The starting design is a 114-residue nanobody that sits against a cyclase from Lasiodiplodia, spanning a helical stretch of the target and the loops beside it. Everything said here about binding, structures and outcomes alike, comes from computational prediction rather than measurement.

Target sequence: MNDDIININTQSSTQWDGFRHHAWAQNGGLQTRGVLVDWAGWARKQDIPINFLEGSIIPLDHVKAIISEKKIELRPGDVLFIRSGFAEFLKALSVEDQLNISQRSPPEYIGLESTKATLRWFWENQLSAVAGDTFGLETMGGSNTEYLLHQWLLAGWGMPIGELFDLEELAERCAQEGRYTFYLSSVPVKMPGGVASPPNAVAIL

Starting nanobody: QVQLVETGGGLVQPGGSLRLSCTASGFDFSDAVMTWYRQAPGKQRELVAVIWIFLDIENYTDSVRGRFTISRDNTKNMVYLQMNSLKPEDTAVYYCNVQNSGSWGQGTQVTVSS

Folding the sequences together gives this model.
Amino acid sequence: MNDDIININTQSSTQWDGFRHHAWAQNGGLQTRGVLVDWAGWARKQDIPINFLEGSIIPLDHVKAIISEKKIELRPGDVLFIRSGFAEFLKALSVEDQLNISQRSPPEYIGLESTKATLRWFWENQLSAVAGDTFGLETMGGSNTEYLLHQWLLAGWGMPIGELFDLEELAERCAQEGRYTFYLSSVPVKMPGGVASPPNAVAIL
Amino acid sequence: QVQLVETGGGLVQPGGSLRLSCTASGFDFSDAVMTWYRQAPGKQRELVAVIWIFLDIENYTDSVRGRFTISRDNTKNMVYLQMNSLKPEDTAVYYCNVQNSGSWGQGTQVTVSS
């Protein structure tokens, strides 16, 4: 009987950000349940056009619908991973189009809806952390500046945010298995004085 | 200030290999999109390869795909271009750059000839 071990780090850019991950690093890491919300896969099946740029948002209602559809009951201590599909989108472009996108200022990449309702939902479900596959968890360059998730999660109540996770293989395997929960093992690197650490994270299905 | 220094060029026979290095400073390397360009005498500077550091995604123009590999070392703020199966048409000055930068280094000369 073989367990599937999936590396969800990028080579050196994936990180946990926030105060609590320092405690994880000092105490043998994080061992908990991960939950994958494959929004890109779901949106495609719903024939929802995906705009990966221009400050586009992933609505909270979509996240809730996916969790309900997959019959997942969130538990205190879960880590929520949201796949936007940005990496897949980017890999499909020509080198010239990739360069053109890289020169956008501001970058305005797709991200999670950054509202009071999103913050309340995270609080009420007692998540250990939330993570995404782009530079930031929430949309960048959009109109939701009052409720930026980084400000409220990190500064407000110290919930770590995972950034730049490589979720492509995990999403494929979850779809193949029909299961969107997994065992998460993350032993973050200690980085004295820093607020962000490489996660050394794997998913075990 | 953005500073870019290219090294590793030289004279090589067709079919040979070279590895170029780019030392970069003056910006947040971990968030960068780094590129290699080349410019042959009398021609426009042309894109060769791109790497999205924070997503670990790279891409190439068709003329070098399968022969060249862009890579990086975040601990040294360095980007590399491994060039294999070199051809005379690869002869050029090679430059690295970072997105939205108006800064260029001196480049490094690659010459492929018998």

Residues are numbered sequentially along each chain, without an antibody numbering scheme. The binder's CDR2 loop supplies much of the contact. Its Val50, Trp52, Ile57 and Asn59 lie along the largely helical target segment from Ala87 to Ser102, while its Phe54 reaches target Phe135 and Leu164. Binder Asp31 also rests on Phe135, and framework residues Arg72 and Asn74 hydrogen-bond to target Gln11 and Ser12. Each round makes changes to the parent sequence, meaning the best binder so far.

The first round changes leucine 55 to methionine, isoleucine 57 to glutamine and asparagine 100 to histidine. The modelled interface deteriorates sharply. In the parent, Leu55 touches target Phe86, and Ile57 lies against target Ala87, Leu90 and Lys91. Polar glutamine may suit this largely nonpolar patch poorly, but the variant cannot be placed reliably enough to tell.

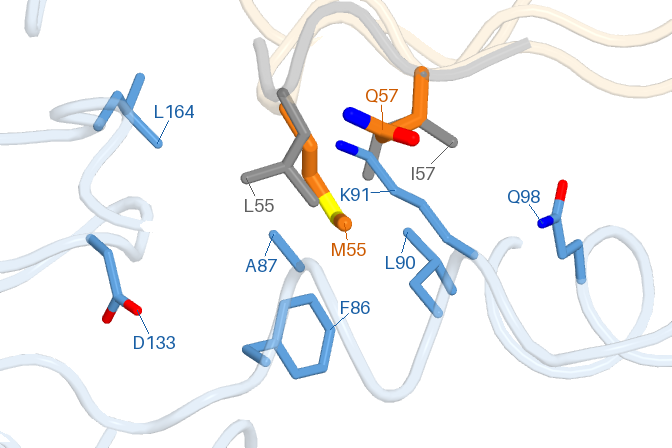
Leucine 55 to methionine and isoleucine 57 to glutamine, overlaid on the parent's pose near target Phe86 and Leu90, with old side chains gray, new ones orange and target residues blue. The close-ups each come from a single predicted structure, whose polar contacts are dashed; the text goes by what most predictions agree on, which may be fewer bonds.

With valine 33 to asparagine and glutamine 99 to serine, the modelled interface deteriorates. Both original residues pack against target Ser102. The variant's position is uncertain, though making one side chain polar and shortening the other could loosen that shared contact.

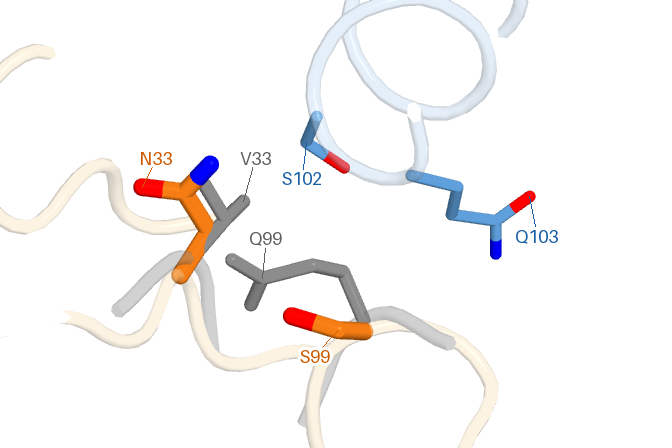
Valine 33 to asparagine and glutamine 99 to serine, beside target Ser102 and Gln103.

Changing threonine 35 to serine, tryptophan 52 to methionine and asparagine 100 to aspartate makes the modelled interface deteriorate severely, leaving no dependable pose. Binder Thr35 and Asn100 only graze the cyclase, whereas Trp52 spans target Leu90, Gln98, Ile101 and Ser102. Loss of its broad, rigid ring is the likeliest cause.

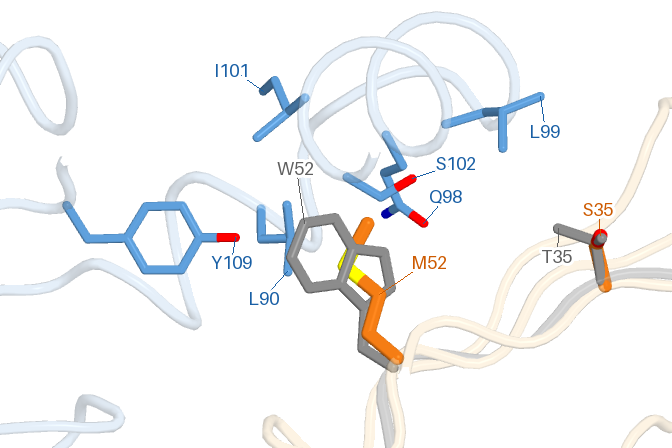
Tryptophan 52 to methionine and threonine 35 to serine, overlaid on the parent's pose near target Leu90, Leu99 and Ile101.

Next come valine 50 to proline, phenylalanine 54 to methionine and aspartate 56 to glutamate, and the modelled interface deteriorates. The old residues meet, respectively, target Val95 and Gln98, Phe135 and Leu164, and the Gln11 backbone. Proline may distort the start of CDR2, although the new contacts cannot be read with confidence.

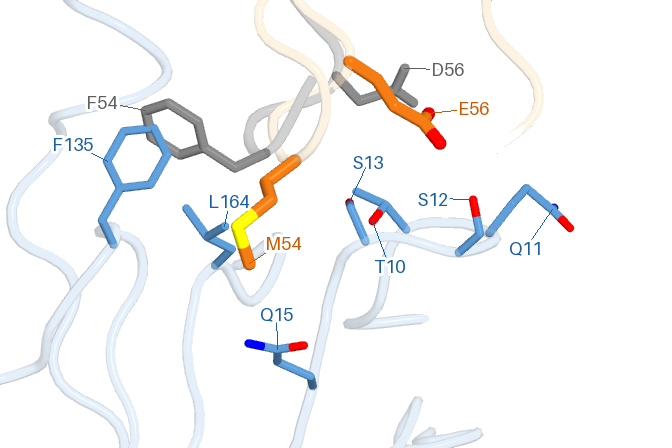
Phenylalanine 54 to methionine and aspartate 56 to glutamate, with target Gln11, Phe135 and Leu164.

The fifth round combines tryptophan 52 to serine, isoleucine 53 to serine and leucine 55 to threonine. The modelled interface deteriorates greatly, and no clear placement emerges. Small hydroxyl-bearing side chains probably cannot cover target Leu90, Ile101 and Phe86 as the parent's Trp52 and Leu55 do.

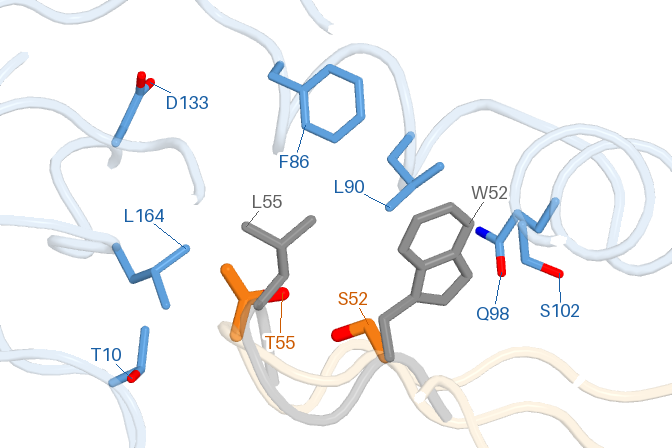
Tryptophan 52 to serine and leucine 55 to threonine, overlaid on the parent's pose near target Phe86, Leu90 and Gln98.

After tryptophan 52 to leucine, isoleucine 53 to threonine and asparagine 59 to tyrosine, the modelled interface deteriorates steeply. Leucine is still nonpolar, so the size and shape of the lost ring may matter. Tyrosine also removes the amide that hydrogen-bonds to the backbone of target Leu93, and without a trustworthy pose both explanations remain open.

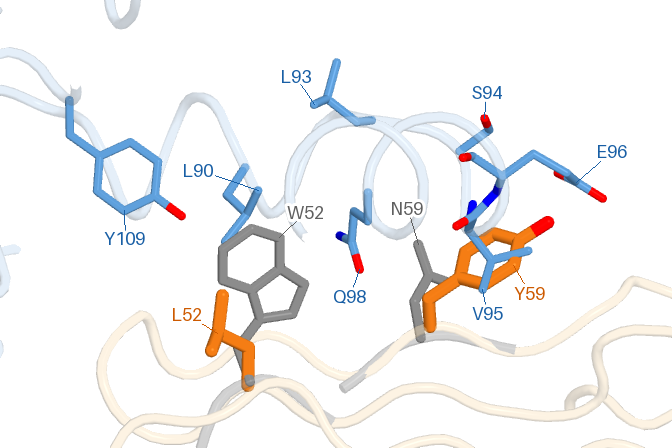
Tryptophan 52 to leucine and asparagine 59 to tyrosine, overlaid on the parent's pose near target Leu90, Leu93 and Val95.

The seventh round changes serine 30 to arginine and aspartate 31 to arginine. The modelled interface improves. Binder Arg31 keeps the contact with target Phe135 and adds a salt bridge to target Glu163, which a negatively charged aspartate cannot form. Where binder Ser30 only brushes the target, Arg30 hydrogen-bonds to the backbone of target Ser12 and, through its own backbone, to Ser13. Either change may contribute, and both enter the parent sequence.

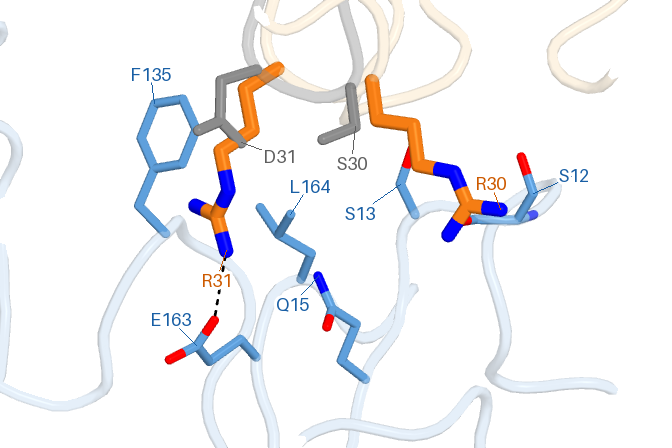
Serine 30 to arginine and aspartate 31 to arginine, with target Ser12, Ser13, Phe135 and Glu163.

Arginine 30 to lysine with isoleucine 57 to valine leaves the modelled interface essentially unchanged. Lysine trades the bonds to target Ser12 and Ser13 for one to Gln15, and the shorter valine retains only target Lys91. Both positions appear to tolerate conservative changes, but the parent sequence stays.

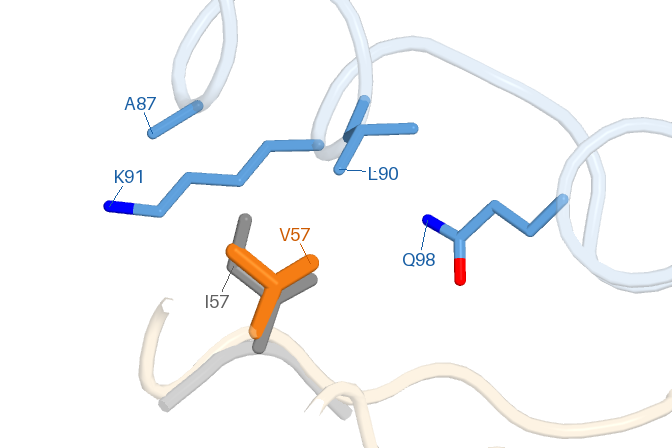
Isoleucine 57 to valine, beside target Ala87, Leu90 and Lys91.

When arginine 31 to serine is paired with valine 50 to alanine, the modelled interface deteriorates markedly. Serine has no charge to offer target Glu163, and alanine has less surface to set against target Val95. Both losses are plausible causes, although the variant finds no settled position.

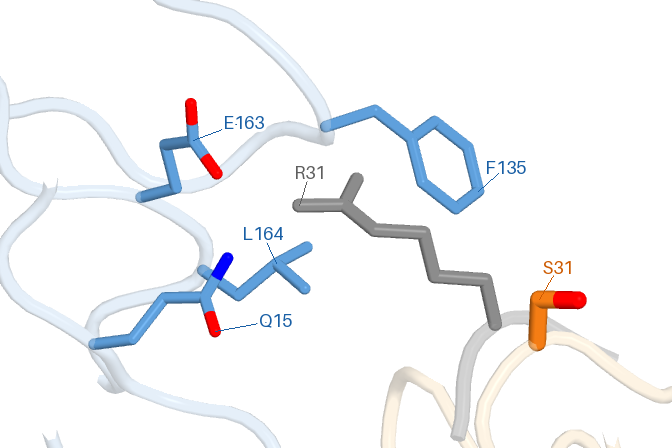
Arginine 31 to serine, near target Phe135 and Glu163.

The tenth round introduces valine 33 to leucine, phenylalanine 54 to alanine and aspartate 56 to asparagine, and the modelled interface improves. Leucine keeps the packing on target Ser102. Alanine gives up target Tyr109 and Phe135, retains Leu164 and makes a backbone hydrogen bond to Thr10, while asparagine loses the hold on target Gln11. These contacts do not readily explain the gain, though a smaller residue 54 may leave room for binder Arg31, which now also bonds to the Phe135 backbone. All three changes are carried forward.

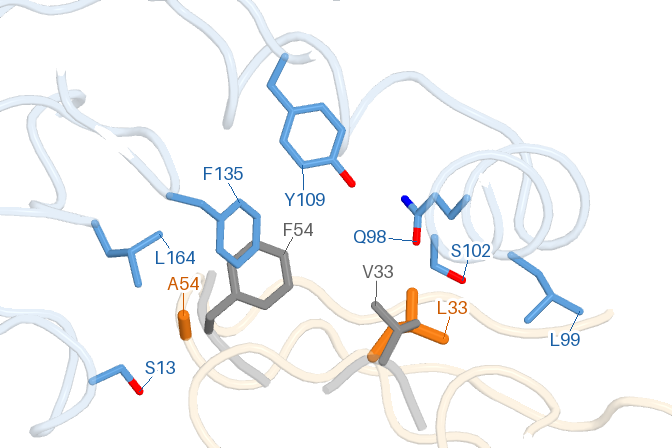
Valine 33 to leucine and phenylalanine 54 to alanine, with target Ser102, Phe135 and Leu164.

Arginine 31 to phenylalanine and alanine 54 to proline follow. The modelled interface deteriorates heavily. Phenylalanine rests on target Leu164, but the salt bridge to Glu163 and the hydrogen bond to the Phe135 backbone are gone. Proline keeps alanine's contacts and adds target Phe135, which suggests that extra nonpolar packing cannot replace the arginine's polar interactions.

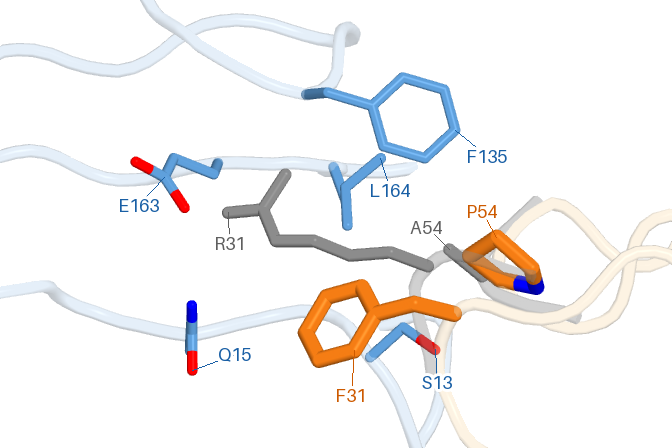
Arginine 31 to phenylalanine and alanine 54 to proline, with target Phe135, Glu163 and Leu164.

With arginine 30 to aspartate and asparagine 100 to glutamine, the modelled interface holds about level. Binder residue 30 only skims the target before and after, which may be why reversing its charge is tolerated. The longer glutamine packs against target Leu99 and Gln103 and hydrogen-bonds to the latter, without net benefit. Neither change is kept.

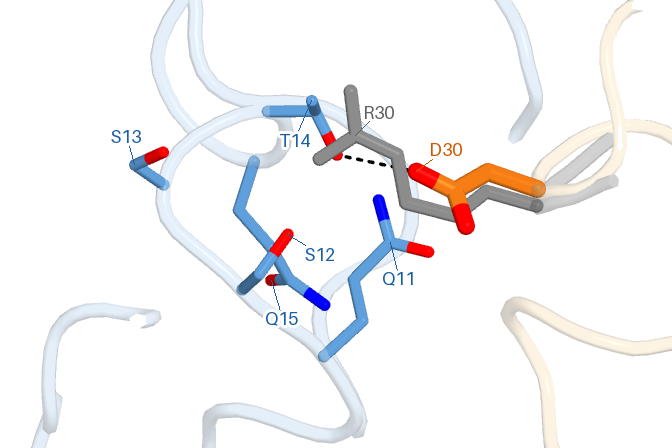
Arginine 30 to aspartate, beside target Gln11 and Ser12.

The thirteenth round changes arginine 30 to serine, leucine 33 to valine and alanine 54 to lysine. The modelled interface deteriorates. Valine still meets target Ser102, and serine makes no lasting contact. Lysine takes over the salt bridge to target Glu163 and the packing and hydrogen bond at Phe135, all of which binder Arg31 loses. The two positive side chains seem to compete for one site, so the new salt bridge merely displaces the old.

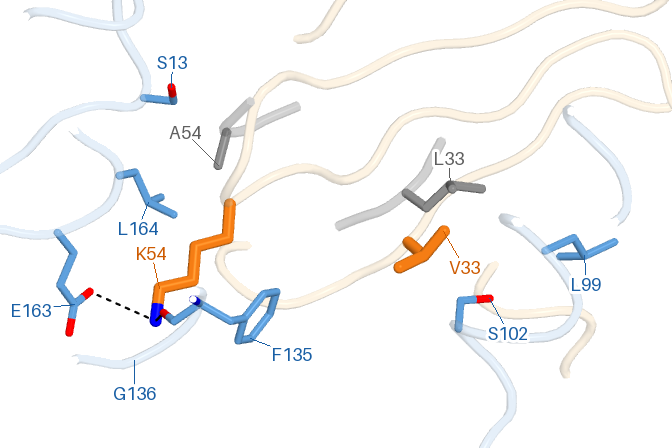
Leucine 33 to valine and alanine 54 to lysine, with target Ser102, Phe135 and Glu163.

Under alanine 32 to serine, isoleucine 57 to valine and glutamate 58 to histidine, the modelled interface improves. Valine covers target Ala87, Leu90 and Lys91 as isoleucine does, and binder residues 32 and 58 have no stable contact before or after. Elsewhere, binder Arg31 gains target Leu164, binder Leu55 shifts from target Phe86 to Ala87, and hydrogen bonds to target Thr10 and Ser12 disappear. The contacts offer no clear cause. The three changes join the parent sequence.

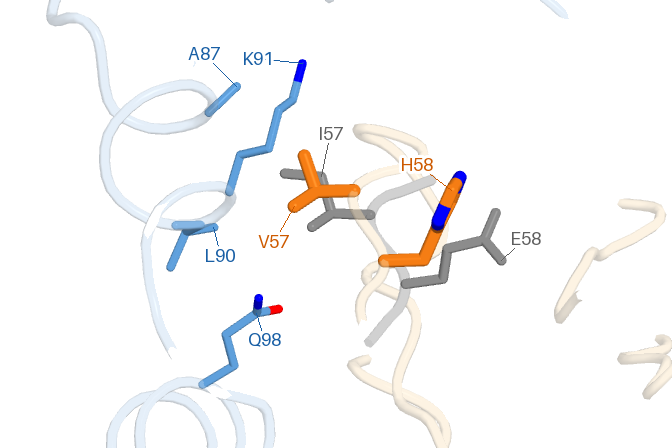
Isoleucine 57 to valine and glutamate 58 to histidine, near target Ala87, Leu90 and Lys91.

Changing arginine 31 to phenylalanine, leucine 33 to tryptophan and leucine 55 to isoleucine causes the modelled interface to deteriorate drastically, with no credible pose. Target Glu163 loses its charged partner. Tryptophan may also be too bulky beside target Gln98 and Ser102, and isoleucine's different branching could disturb the fit against target Ala87 and Leu164.

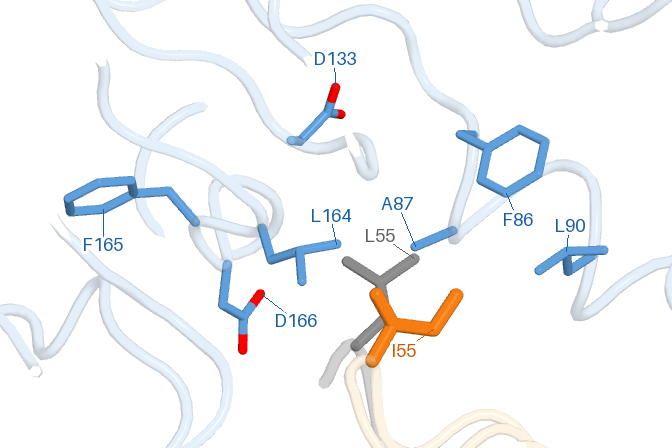
Leucine 55 to isoleucine, among target Phe86, Ala87 and Leu164.

The next round brings arginine 30 to isoleucine, asparagine 59 to serine and asparagine 100 to aspartate, and the modelled interface stays much the same. Isoleucine drops the packing on target Ser12, while aspartate still meets target Gln103. Serine exchanges the contacts with target Leu93 and Val95 for a hydrogen bond to Gln98, possibly an even trade. The parent sequence is retained.

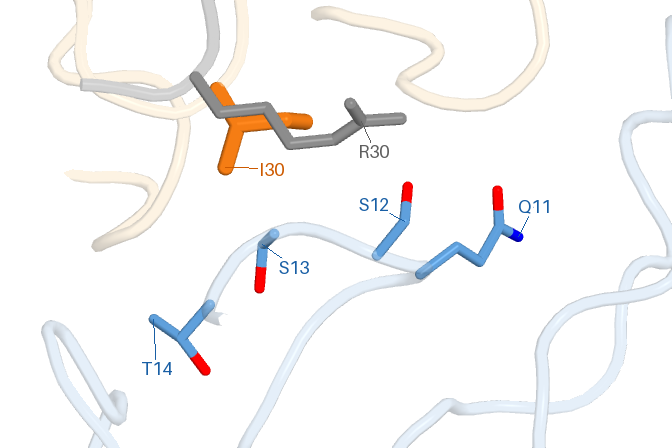
Arginine 30 to isoleucine, beside target Gln11, Ser12 and Thr14.

Arginine 31 to tyrosine, valine 50 to asparagine and tryptophan 52 to leucine are tried together. The modelled interface deteriorates profoundly, and the binder's placement becomes doubtful. The changes remove the charge facing target Glu163, put a polar group where valine meets target Val95, and delete the ring that packs against and hydrogen-bonds to target Gln98. Any of these could be responsible.

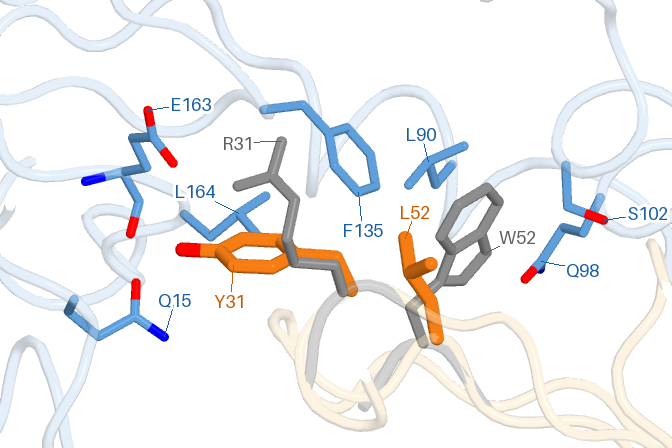
Arginine 31 to tyrosine and tryptophan 52 to leucine, overlaid on the parent's pose near target Gln98, Phe135 and Glu163.

With arginine 30 to lysine, valine 57 to arginine and asparagine 59 to aspartate, the modelled interface deteriorates sharply. Lysine at 30 is tolerated earlier, so suspicion falls on the other two. Arginine would bring bulk and like charge beside target Lys91, and aspartate lacks the amide hydrogen that asparagine probably donates to the backbone of target Leu93. The predicted pose is too uncertain to confirm either idea.

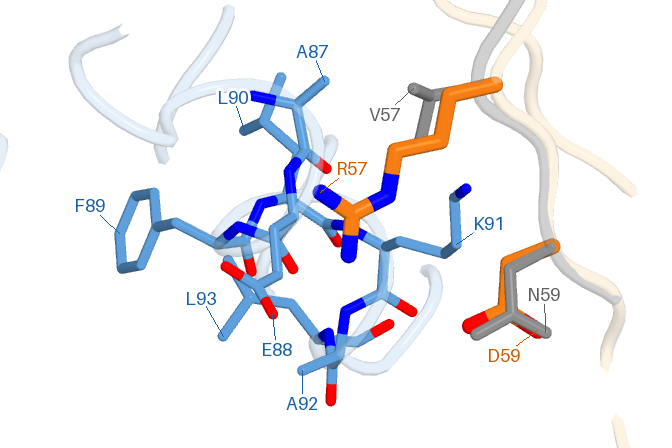
Valine 57 to arginine and asparagine 59 to aspartate, overlaid on the parent's pose near target Leu90, Lys91 and Leu93.

The best design overall comes from the fourteenth round. It differs from the start at Arg30, Arg31, Ser32, Leu33, Ala54, Asn56, Val57 and His58, and its modelled interface is greatly improved and confidently predicted.

Final nanobody: QVQLVETGGGLVQPGGSLRLSCTASGFDFRRSLMTWYRQAPGKQRELVAVIWIALNVHNYTDSVRGRFTISRDNTKNMVYLQMNSLKPEDTAVYYCNVQNSGSWGQGTQVTVSS

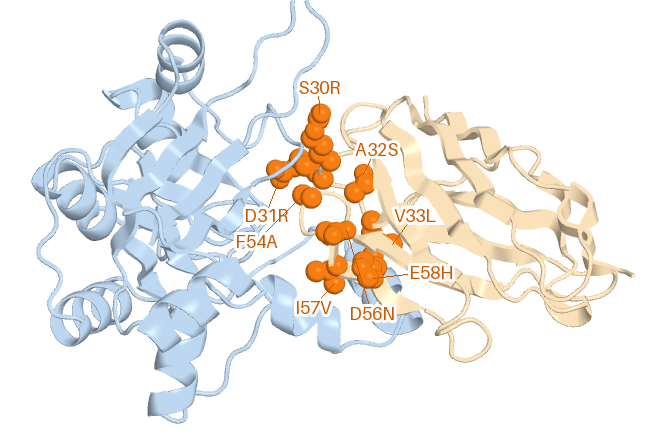
The whole final complex, with the target pale blue, the binder pale orange and side chains that differ from the start as orange spheres.

Against this cyclase, the predictions favor a binder that holds two neighboring patches, although every round combines changes and the role of each position is therefore an inference. On the helical patch they favor the large aromatic ring of binder Trp52, spread across target Leu90, Gln98, Ile101 and Ser102. Every variant lacking it fares far worse. Around it, aliphatic side chains of moderate size at binder positions 33, 47, 50, 55 and 57 complete the packing, and a small neutral polar residue at 59 supplies a hydrogen bond. On the loop patch they favor binder Arg31, which pairs with target Glu163 while lying against Phe135 and Leu164, with a small residue such as alanine at binder position 54.

Binder positions 30 and 100 appear more permissive, each accepting a change of charge in some combinations. The predictions disfavor shrinking Trp52, replacing Arg31 with an uncharged residue, placing a competing positive charge at 54, and introducing polar or charged side chains at the binder's packing positions 33, 50, 55 and 57.